The target is a LytTr DNA-binding domain-containing protein from Mucilaginibacter, possibly just one domain of it. The site is a set of beta strands and their adjoining loops, with a mix of hydrophobic and charged side chains.

Target sequence: MKQLLNFGTDFSLGAEPDNKKIRLVIYKKDLELVCRKTTLMEIKRFLDSTEEKLFKGRLQLLKDHDHILIKAKNEVAGITTRQALYNYLASVS

Starting binder sequence: QNIFNQSEANFKQLFAPLGPRIARKQYRIYLKFKRGKISAKRALRRALRLLKRAKRRLEKRGAPREAIVTARLLIMAVKMDLAD

Predicted structure:
Amino acid sequence: MKQLLNFGTDFSLGAEPDNKKIRLVIYKKDLELVCRKTTLMEIKRFLDSTEEKLFKGRLQLLKDHDHILIKAKNEVAGITTRQALYNYLASVS
Amino acid sequence: QNIFNQSEANFKQLFAPLGPRIARKQYRIYLKFKRGKISAKRALRRALRLLKRAKRRLEKRGAPREAIVTARLLIMAVKMDLAD
Repeated sequence: MKQLLNFGTDFSLGAEPDNKKIRLVIYKKDLELVCRKTTLMEIKRFLDSTEEKLFKGRLQLLKDHDHILIKAKNEVAGITTRQALYNYLASVS
Repeated sequence: QNIFNQSEANFKQLFAPLGPRIARKQYRIYLKFKRGKISAKRALRRALRLLKRAKRRLEKRGAPREAIVTARLLIMAVKMDLAD
């Protein structure tokens, strides 16, 4: 059973190990919509910074203080918090 | 493609933290776009203008932080859609 971060929408976020990196995946109704390879360090650095955007391309994170909007292709997958994302990533590491 | 390509249920949930009056105004734009009555670009420009007004009102009245943050994040998302 795959552990996912849900947004209360049709979308969810998954993180899968990929050697020393992770594969972030956005699912829509349990089907993979987009994915992106990254590192835990890159995400944590973004969360701890004042940067408002992370990633370029089909999966993007937009941040305002402690809230994160997740954009997949041109749809908004949902909004989560810094703490919820930290906790999720810790749980799958 | 743009924020209005979402399902009706997801769209309503996304805008709900802004309050019922603000959410209803955005929902009317969504309906006009889905019915083919306005273009994507016109819908985005109108939504952006109304979101900026809503954000200013929410900030001035000291609305809950969740509402203000939602407005700011949605403004960013709409601006990105317009830039495409």

This 84-residue minibinder lays its fourth helix across target Leu62, Asp64, Leu69 and Lys71. Its opening loop and first helix lie by target Gly8, Asp10 and Val76. All structures and binding effects here are computed rather than measured, so they may be mistaken. Each variant is made from, and compared with, the best design so far, called the parent sequence.

## Variant 1: M76R

Binder Met76, in helix 4, rests against target Glu52. The M76R variant's predicted grip on the target is tighter than before. Arginine hydrogen-bonds to the backbone of target Glu52 and Lys63 and touches Leu62. Its long stem probably preserves some nonpolar contact, while its tip donates hydrogen bonds that methionine cannot. The change is carried forward.

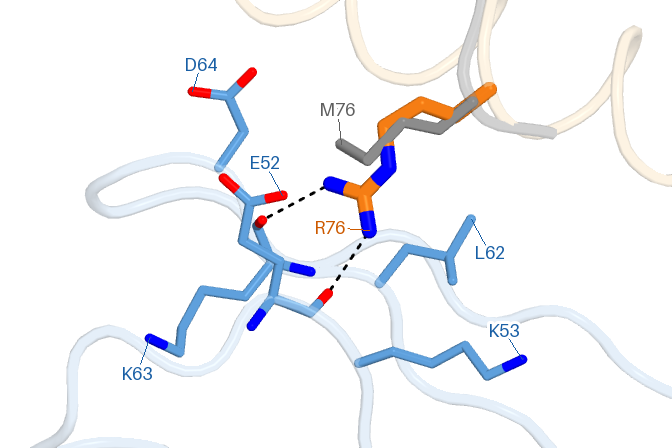
M76R beside target Glu52, Leu62 and Lys63, with the old side chain in gray, the new one in orange and target residues in blue. Throughout, dashed lines are the polar contacts of just the one model drawn; some don't hold up in repeat predictions, and the text doesn't count them.

## Variant 2: N2Y and L73E

Binder Asn2, in the opening loop, grazes target Asn74, while Leu73 in helix 4 sits among target Leu62, Asp64, His67 and Leu69. This variant should bind far less tightly than the parent sequence, and is dropped. It cannot be placed reliably on the target. Putting a carboxylate between leucines and near an aspartate is a plausible cause, though neither change is tested alone.

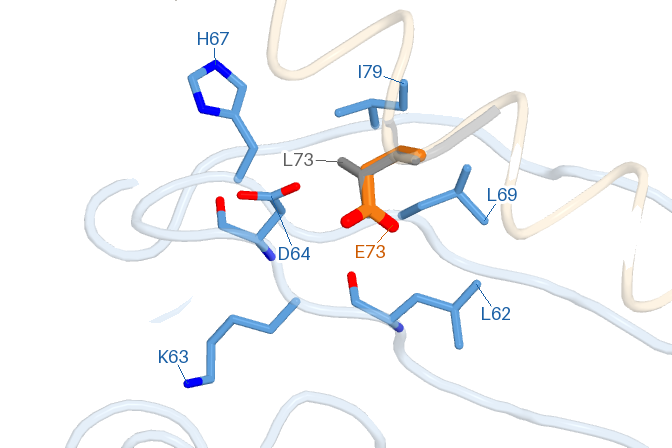
L73E, with the variant overlaid on the earlier design's pose, among target Leu62, Asp64, His67 and Leu69.

## Variant 3: Q6Y and E66L

Binder Gln6, in the opening loop, hydrogen-bonds to the backbone of target Val76, and Glu66 in helix 4 skims target His67. The binder bearing both changes is predicted to engage the target about as tightly as the parent sequence, which stays. Tyrosine keeps the backbone bond and leans on target Glu75 and Val76, while leucine meets His67. The added contact brings no clear gain.

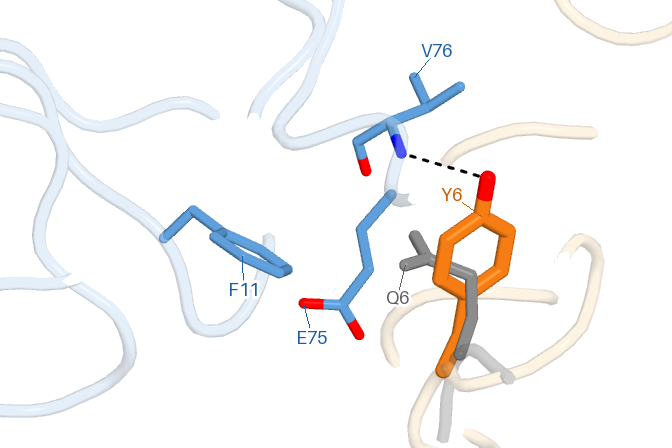
Q6Y near target Phe11, Glu75 and Val76.

## Variant 4: R72L

Binder Arg72, in helix 4, forms a salt bridge with target Asp64 and a hydrogen bond with His65. R72L is predicted to be unfavorable for binding and is not kept. Leucine still touches target Asp64 but makes neither polar interaction, suggesting that this acidic spot rewards a complementary charge.

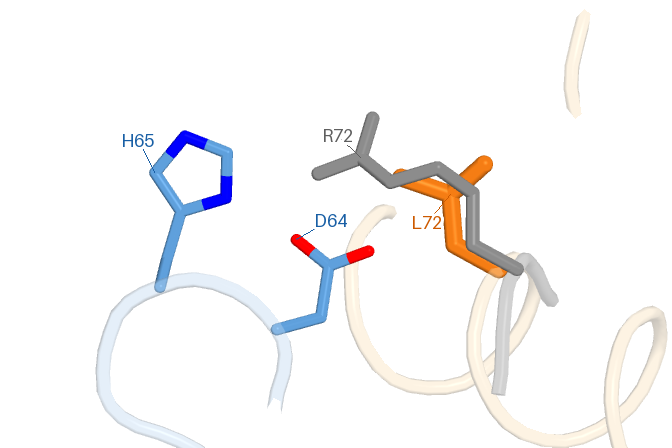
R72L beside target Asp64 and His65.

## Variant 5: L73F

Binder Leu73, seated against target Leu62, Asp64, His67 and Leu69, now changes alone. The L73F variant's modelled grip is much looser than before, so leucine stays. The ring also reaches target Lys63, Ile68 and Ile79, but nearby binder Arg65 and Val69 lose contacts. Phenylalanine may be too bulky for the helix to sit comfortably, even though it touches more of the target.

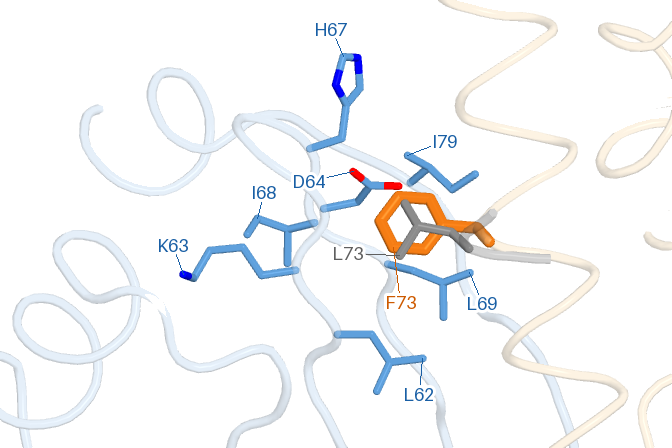
L73F among target Leu62, His67, Leu69 and Ile79.

## Variant 6: R76I

Binder Arg76 bonds to the backbone of target Glu52 and Lys63 and lies against Leu62. The R76I variant should bind far less tightly than the parent sequence, and is discarded. Isoleucine only brushes target Leu62, and binder Arg72 loses its bond to target His65. The short, branched side chain apparently lacks both the reach and the donors this position uses.

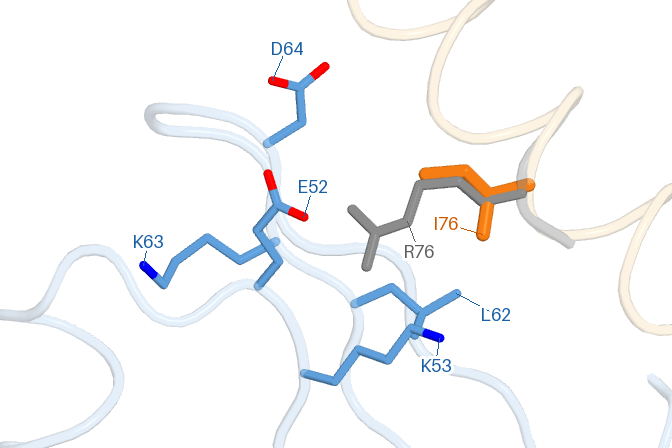
R76I near target Glu52, Leu62 and Lys63.

## Variant 7: I3L and D84Q

These loop residues lie at opposite ends of the binder chain: Ile3 rests on target Val76, and Asp84 hardly reaches target Asn74. The binder bearing both changes is predicted to engage the target more tightly than the parent sequence does. Leucine leaves Val76 and just grazes Asn74, while glutamine hydrogen-bonds to Asn74. Binder Ala77 also gains contact with target Leu69, and binder Gln13 with target Thr9. The new bond or a small shift in seating may help, but neither change can claim the credit alone. Both are carried forward.

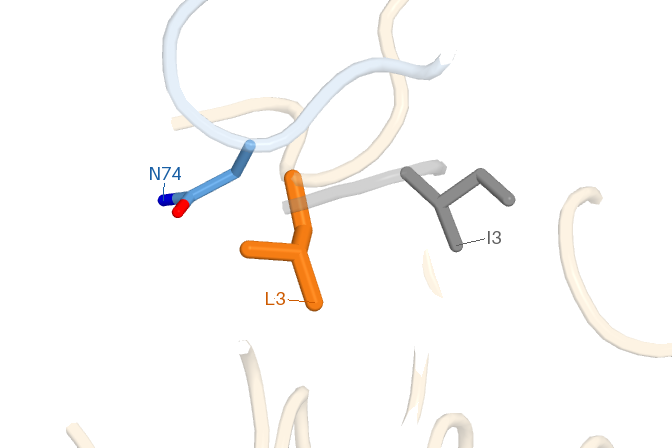
I3L near target Asn74, with the old binder overlaid on the new pose.

## Variant 8: F4Y

Binder Phe4, in the opening loop, has no consistent contact with the target. F4Y is computed to be unfavorable for binding and is left behind. Tyrosine finds no regular partner either. Binder Ala77 loses target Leu69 while binder Arg72 regains its bond to target His65, so the contacts offer no clear explanation.

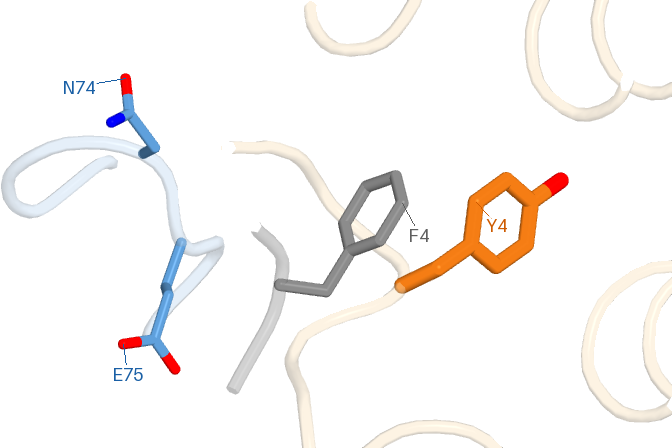
F4Y with target Asn74 and Glu75.

## Variant 9: R76M

This change restores the starting methionine in place of binder Arg76, which bonds to the backbone of target Glu52 and Lys63. The R76M variant's predicted grip is looser than before, so arginine stays. Methionine again rests on target Glu52 without those bonds. This agrees with the first variant and supports the idea that the polar tip matters.

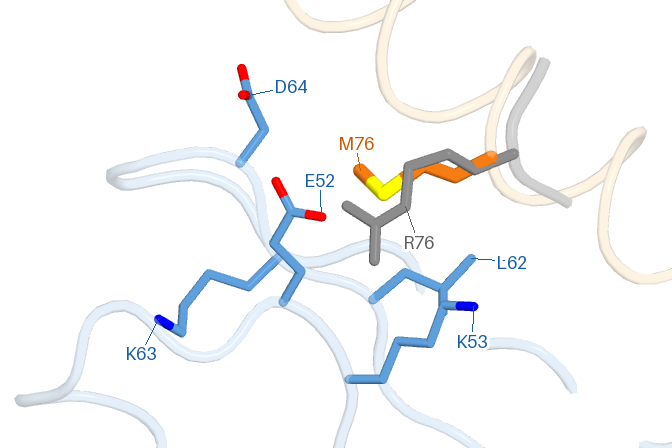
R76M beside target Glu52, Leu62 and Lys63.

## Variant 10: D81Y

Binder Asp81, in helix 4, forms a salt bridge with target Lys71. The D81Y variant should bind about as well as the parent sequence, and is not adopted. Tyrosine lies along target Lys71, Asn74 and Glu75 and hydrogen-bonds to the backbone of Lys73 and Glu75. These interactions seem to compensate for the lost charge pair without surpassing it.

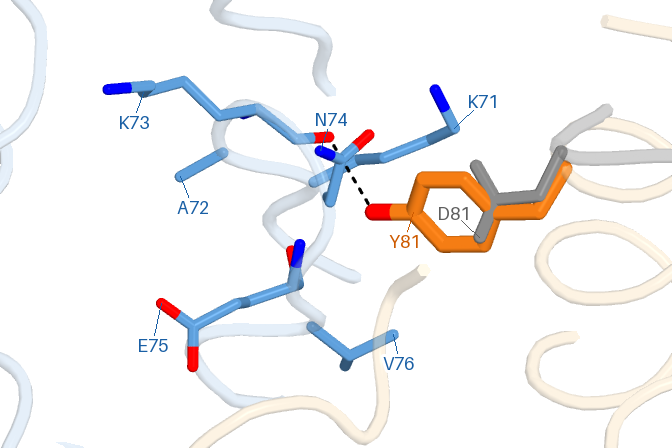
D81Y near target Lys71, Lys73, Asn74 and Glu75.

## Variant 11: E66R

Binder Glu66 makes only glancing contact with target His67. The binder bearing E66R is expected to engage the target about as tightly as the parent sequence, which is retained. Arginine's contact with His67 is just as faint, so the position is probably too peripheral for a charge reversal to matter much.

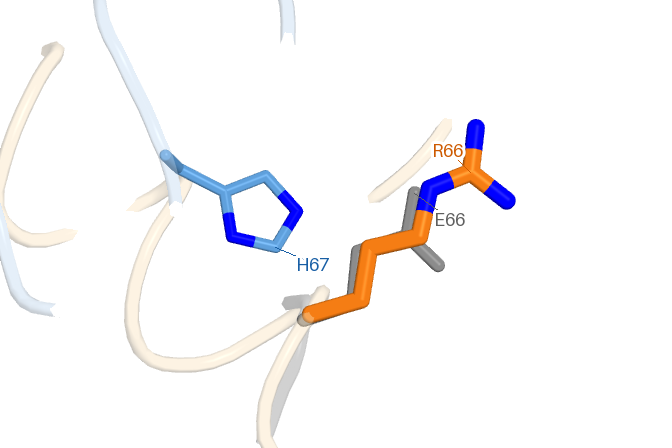
E66R beside target His67.

## Variant 12: Q13N

Binder Gln13, in helix 1, lies against target Gly8 and Thr9. Q13N is predicted to be unfavorable for binding and is dropped. Asparagine hydrogen-bonds to the Gly8 backbone but gives up that packing, and binder Arg65 and Ala77 lose contacts too. Glutamine's extra methylene probably helps it lie along this target loop.

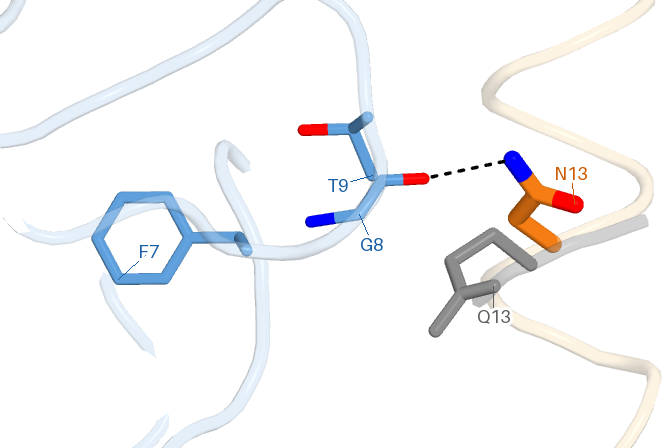
Q13N near target Phe7, Gly8 and Thr9.

## Variant 13: F4K and A77I

Binder Phe4 has no regular target partner, while Ala77 in helix 4 touches target Leu69. This variant's modelled grip is looser than before, and neither change is kept. Lysine skims target Glu75. Isoleucine reaches target Leu62, Leu69, Lys71 and Val76, but binder Met80 loses its contact with Lys71. Crowding is plausible, although replacing Phe4 could also contribute, given the F4Y result.

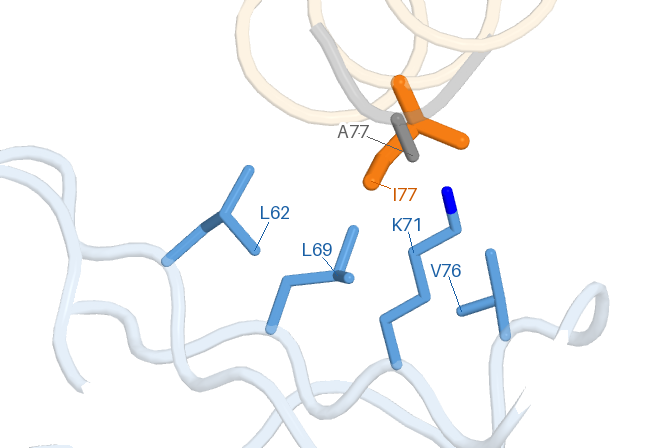
A77I among target Leu62, Leu69, Lys71 and Val76.

## Variant 14: N10I

Binder Asn10, in helix 1, touches target Thr9 and hydrogen-bonds to both the backbone and side chain of target Asp10. The N10I variant should bind far less tightly than the parent sequence, and is discarded. Isoleucine contacts target Asp10 and Phe11, but its side chain cannot hydrogen-bond. It likely covers polar groups on the loop while leaving them unpartnered.

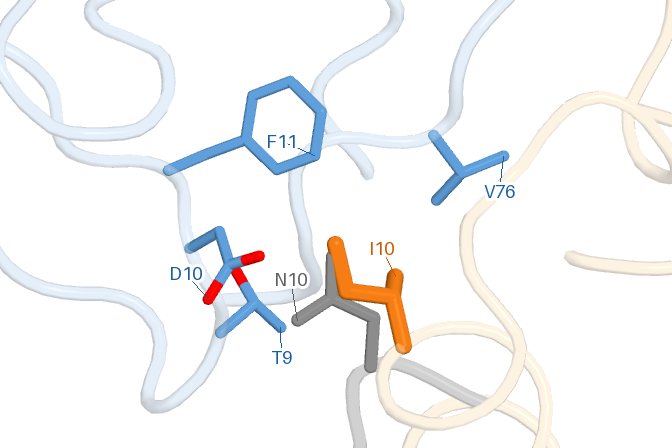
N10I beside target Thr9, Asp10 and Phe11.

## Variant 15: R76F

An aromatic ring replaces binder Arg76, the backbone partner of target Glu52 and Lys63. The binder bearing R76F is predicted to engage the target much less tightly than the parent sequence, which stays. Phenylalanine touches target Glu52 and Leu62 without the hydrogen bonds, and binder Gln13 loses target Gly8 and Thr9. Every nonpolar residue tried here trails arginine, with methionine perhaps suffering least because it is flexible.

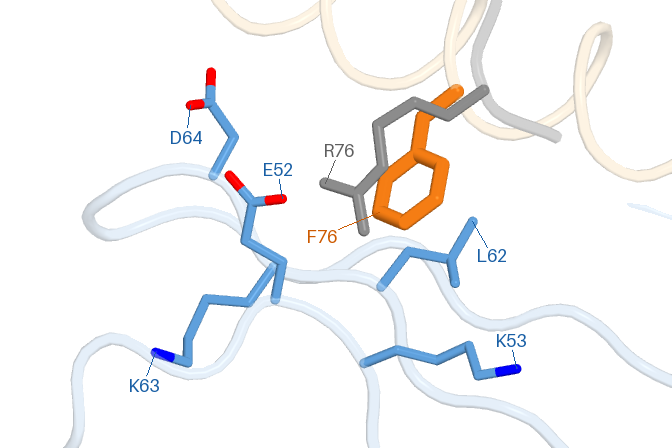
R76F near target Glu52, Leu62 and Lys63.

## Variant 16: Q6S and N10D

Binder Gln6 bonds to the backbone of target Val76, and binder Asn10 bonds to target Asp10. Together, the changes are predicted to be neutral for binding and are not adopted. Serine loses the Val76 bond and only brushes target Lys28. The new aspartate keeps the backbone bond to target Asp10, despite bringing like charges close. That retained bond may explain why this pair fares better than N10I, though the two changes could also offset each other.

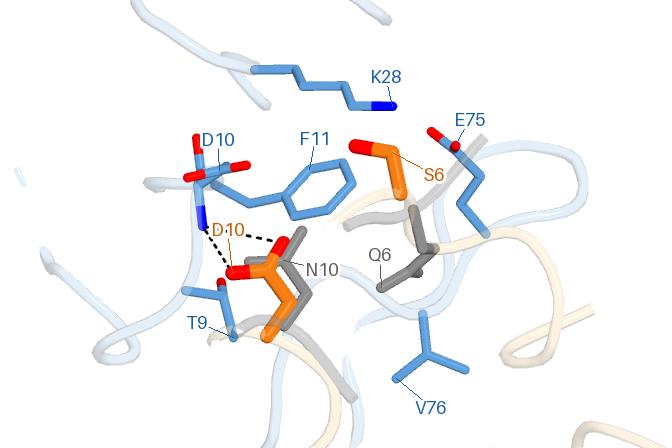
N10D and Q6S with target Thr9, Asp10, Lys28 and Val76.

## Variant 17: N10H

Binder Asn10, which touches target Thr9 and bonds to Asp10, now becomes histidine. The N10H variant's predicted grip is tighter than before. Histidine keeps the backbone bond and lies against target Thr9, Asp10 and Phe11. Nearby, binder Ser7 gains hydrogen bonds to target Asp10, and binder Gln6 bonds to target Glu75. The ring seems to combine asparagine's polarity with the Phe11 contact seen for isoleucine. The change is carried forward.

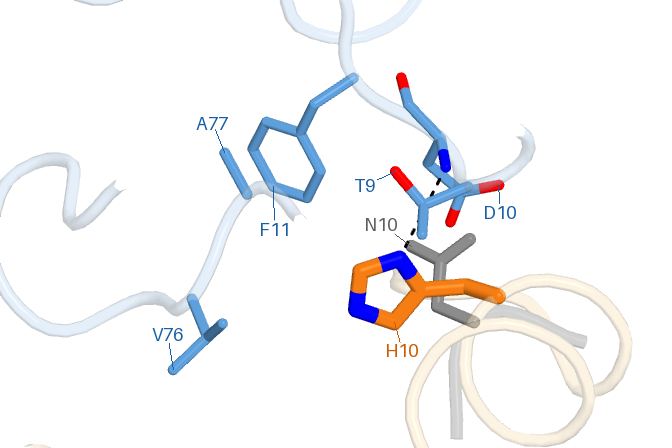
N10H beside target Thr9, Asp10 and Phe11.

## Variant 18: Q84H

In the current parent sequence, the terminal Gln84 only grazes target Lys71 and Asn74. The Q84H variant should bind about equally well, so glutamine stays. Histidine makes no lasting target contact, which suggests that this side chain contributes little in the present background.

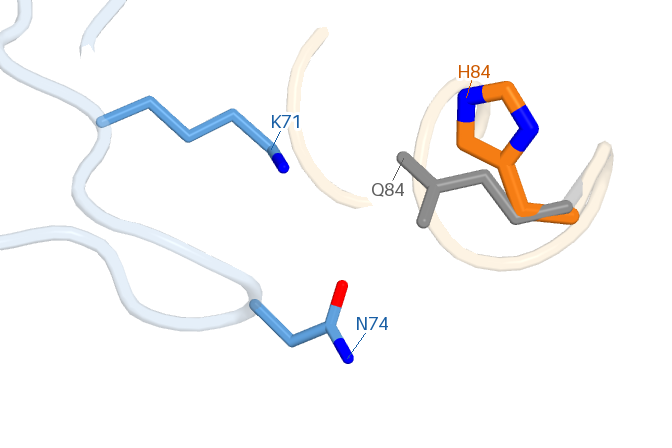
Q84H with target Lys71 and Asn74.

## Variant 19: E66V and A77T

Binder Glu66 skims target His67, while binder Ala77 now sits against target Leu69 and Lys71. The binder bearing both changes is predicted to engage the target far less tightly than the parent sequence, and is dropped. Valine and threonine make only faint contacts, and the bonds recently gained by binder Gln6 and Ser7 disappear. Earlier tolerance at position 66 points toward threonine, whose hydroxyl may suit this largely nonpolar spot poorly. However, both new residues are beta-branched and could strain the helix, and neither is tested alone.

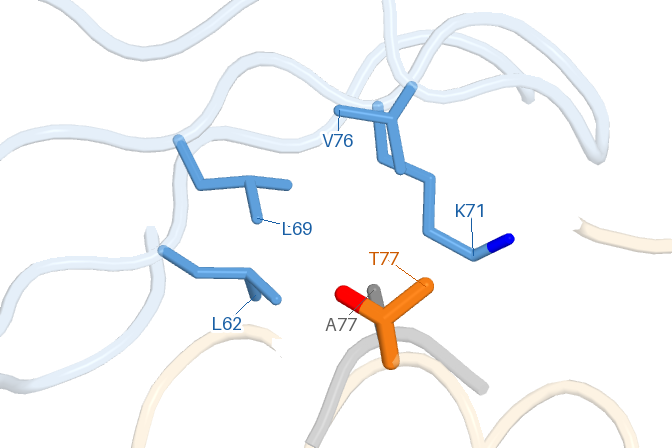
A77T among target Leu62, Leu69, Lys71 and Val76.

## What this target wants

The best design carries I3L, N10H, M76R and D84Q. It is predicted to bind far better than the starting binder, and its interface is modelled with confidence.

Final binder sequence: QNLFNQSEAHFKQLFAPLGPRIARKQYRIYLKFKRGKISAKRALRRALRLLKRAKRRLEKRGAPREAIVTARLLIRAVKMDLAQ

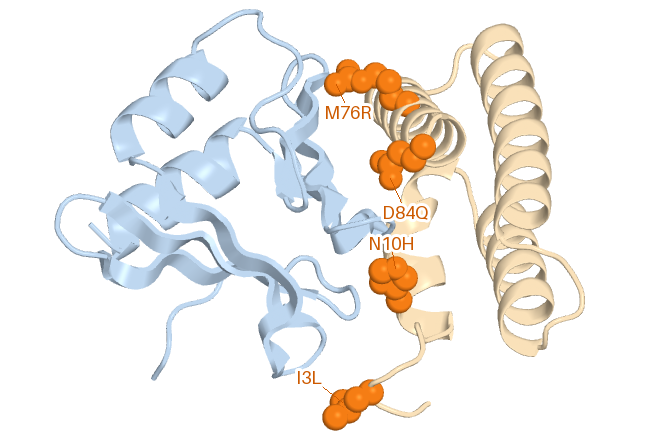
The whole final complex, with the target in pale blue, the binder in pale orange and side chains that differ from the start as orange spheres.

The predictions favor a helix 4 with modestly sized nonpolar residues at its center and charged residues around them. Binder position 73 prefers leucine to phenylalanine against target Leu62 and Leu69. Position 76 prefers arginine, which reaches the target backbone, and Arg72 supplies a positive charge for target Asp64. Binder Leu74 and Met80 extend the nonpolar contact but are untested. Alanine looks safest at 77, and an acid looks risky at 73, though both inferences rest on paired changes.

On helix 1, the predictions favor a residue at binder position 10 that hydrogen-bonds to the backbone of target Asp10, with histidine the best tried, and glutamine over the shorter asparagine at 13. There is more freedom at binder positions 66, 81 and 84, which each tolerate a substitution, while Phe4 is best left alone despite its lack of steady contact.

Above all, the predictions argue against replacing the polar side chains at binder positions 10, 72 and 76 with nonpolar ones, and against adding bulk at the center of helix 4 just to touch more of the target.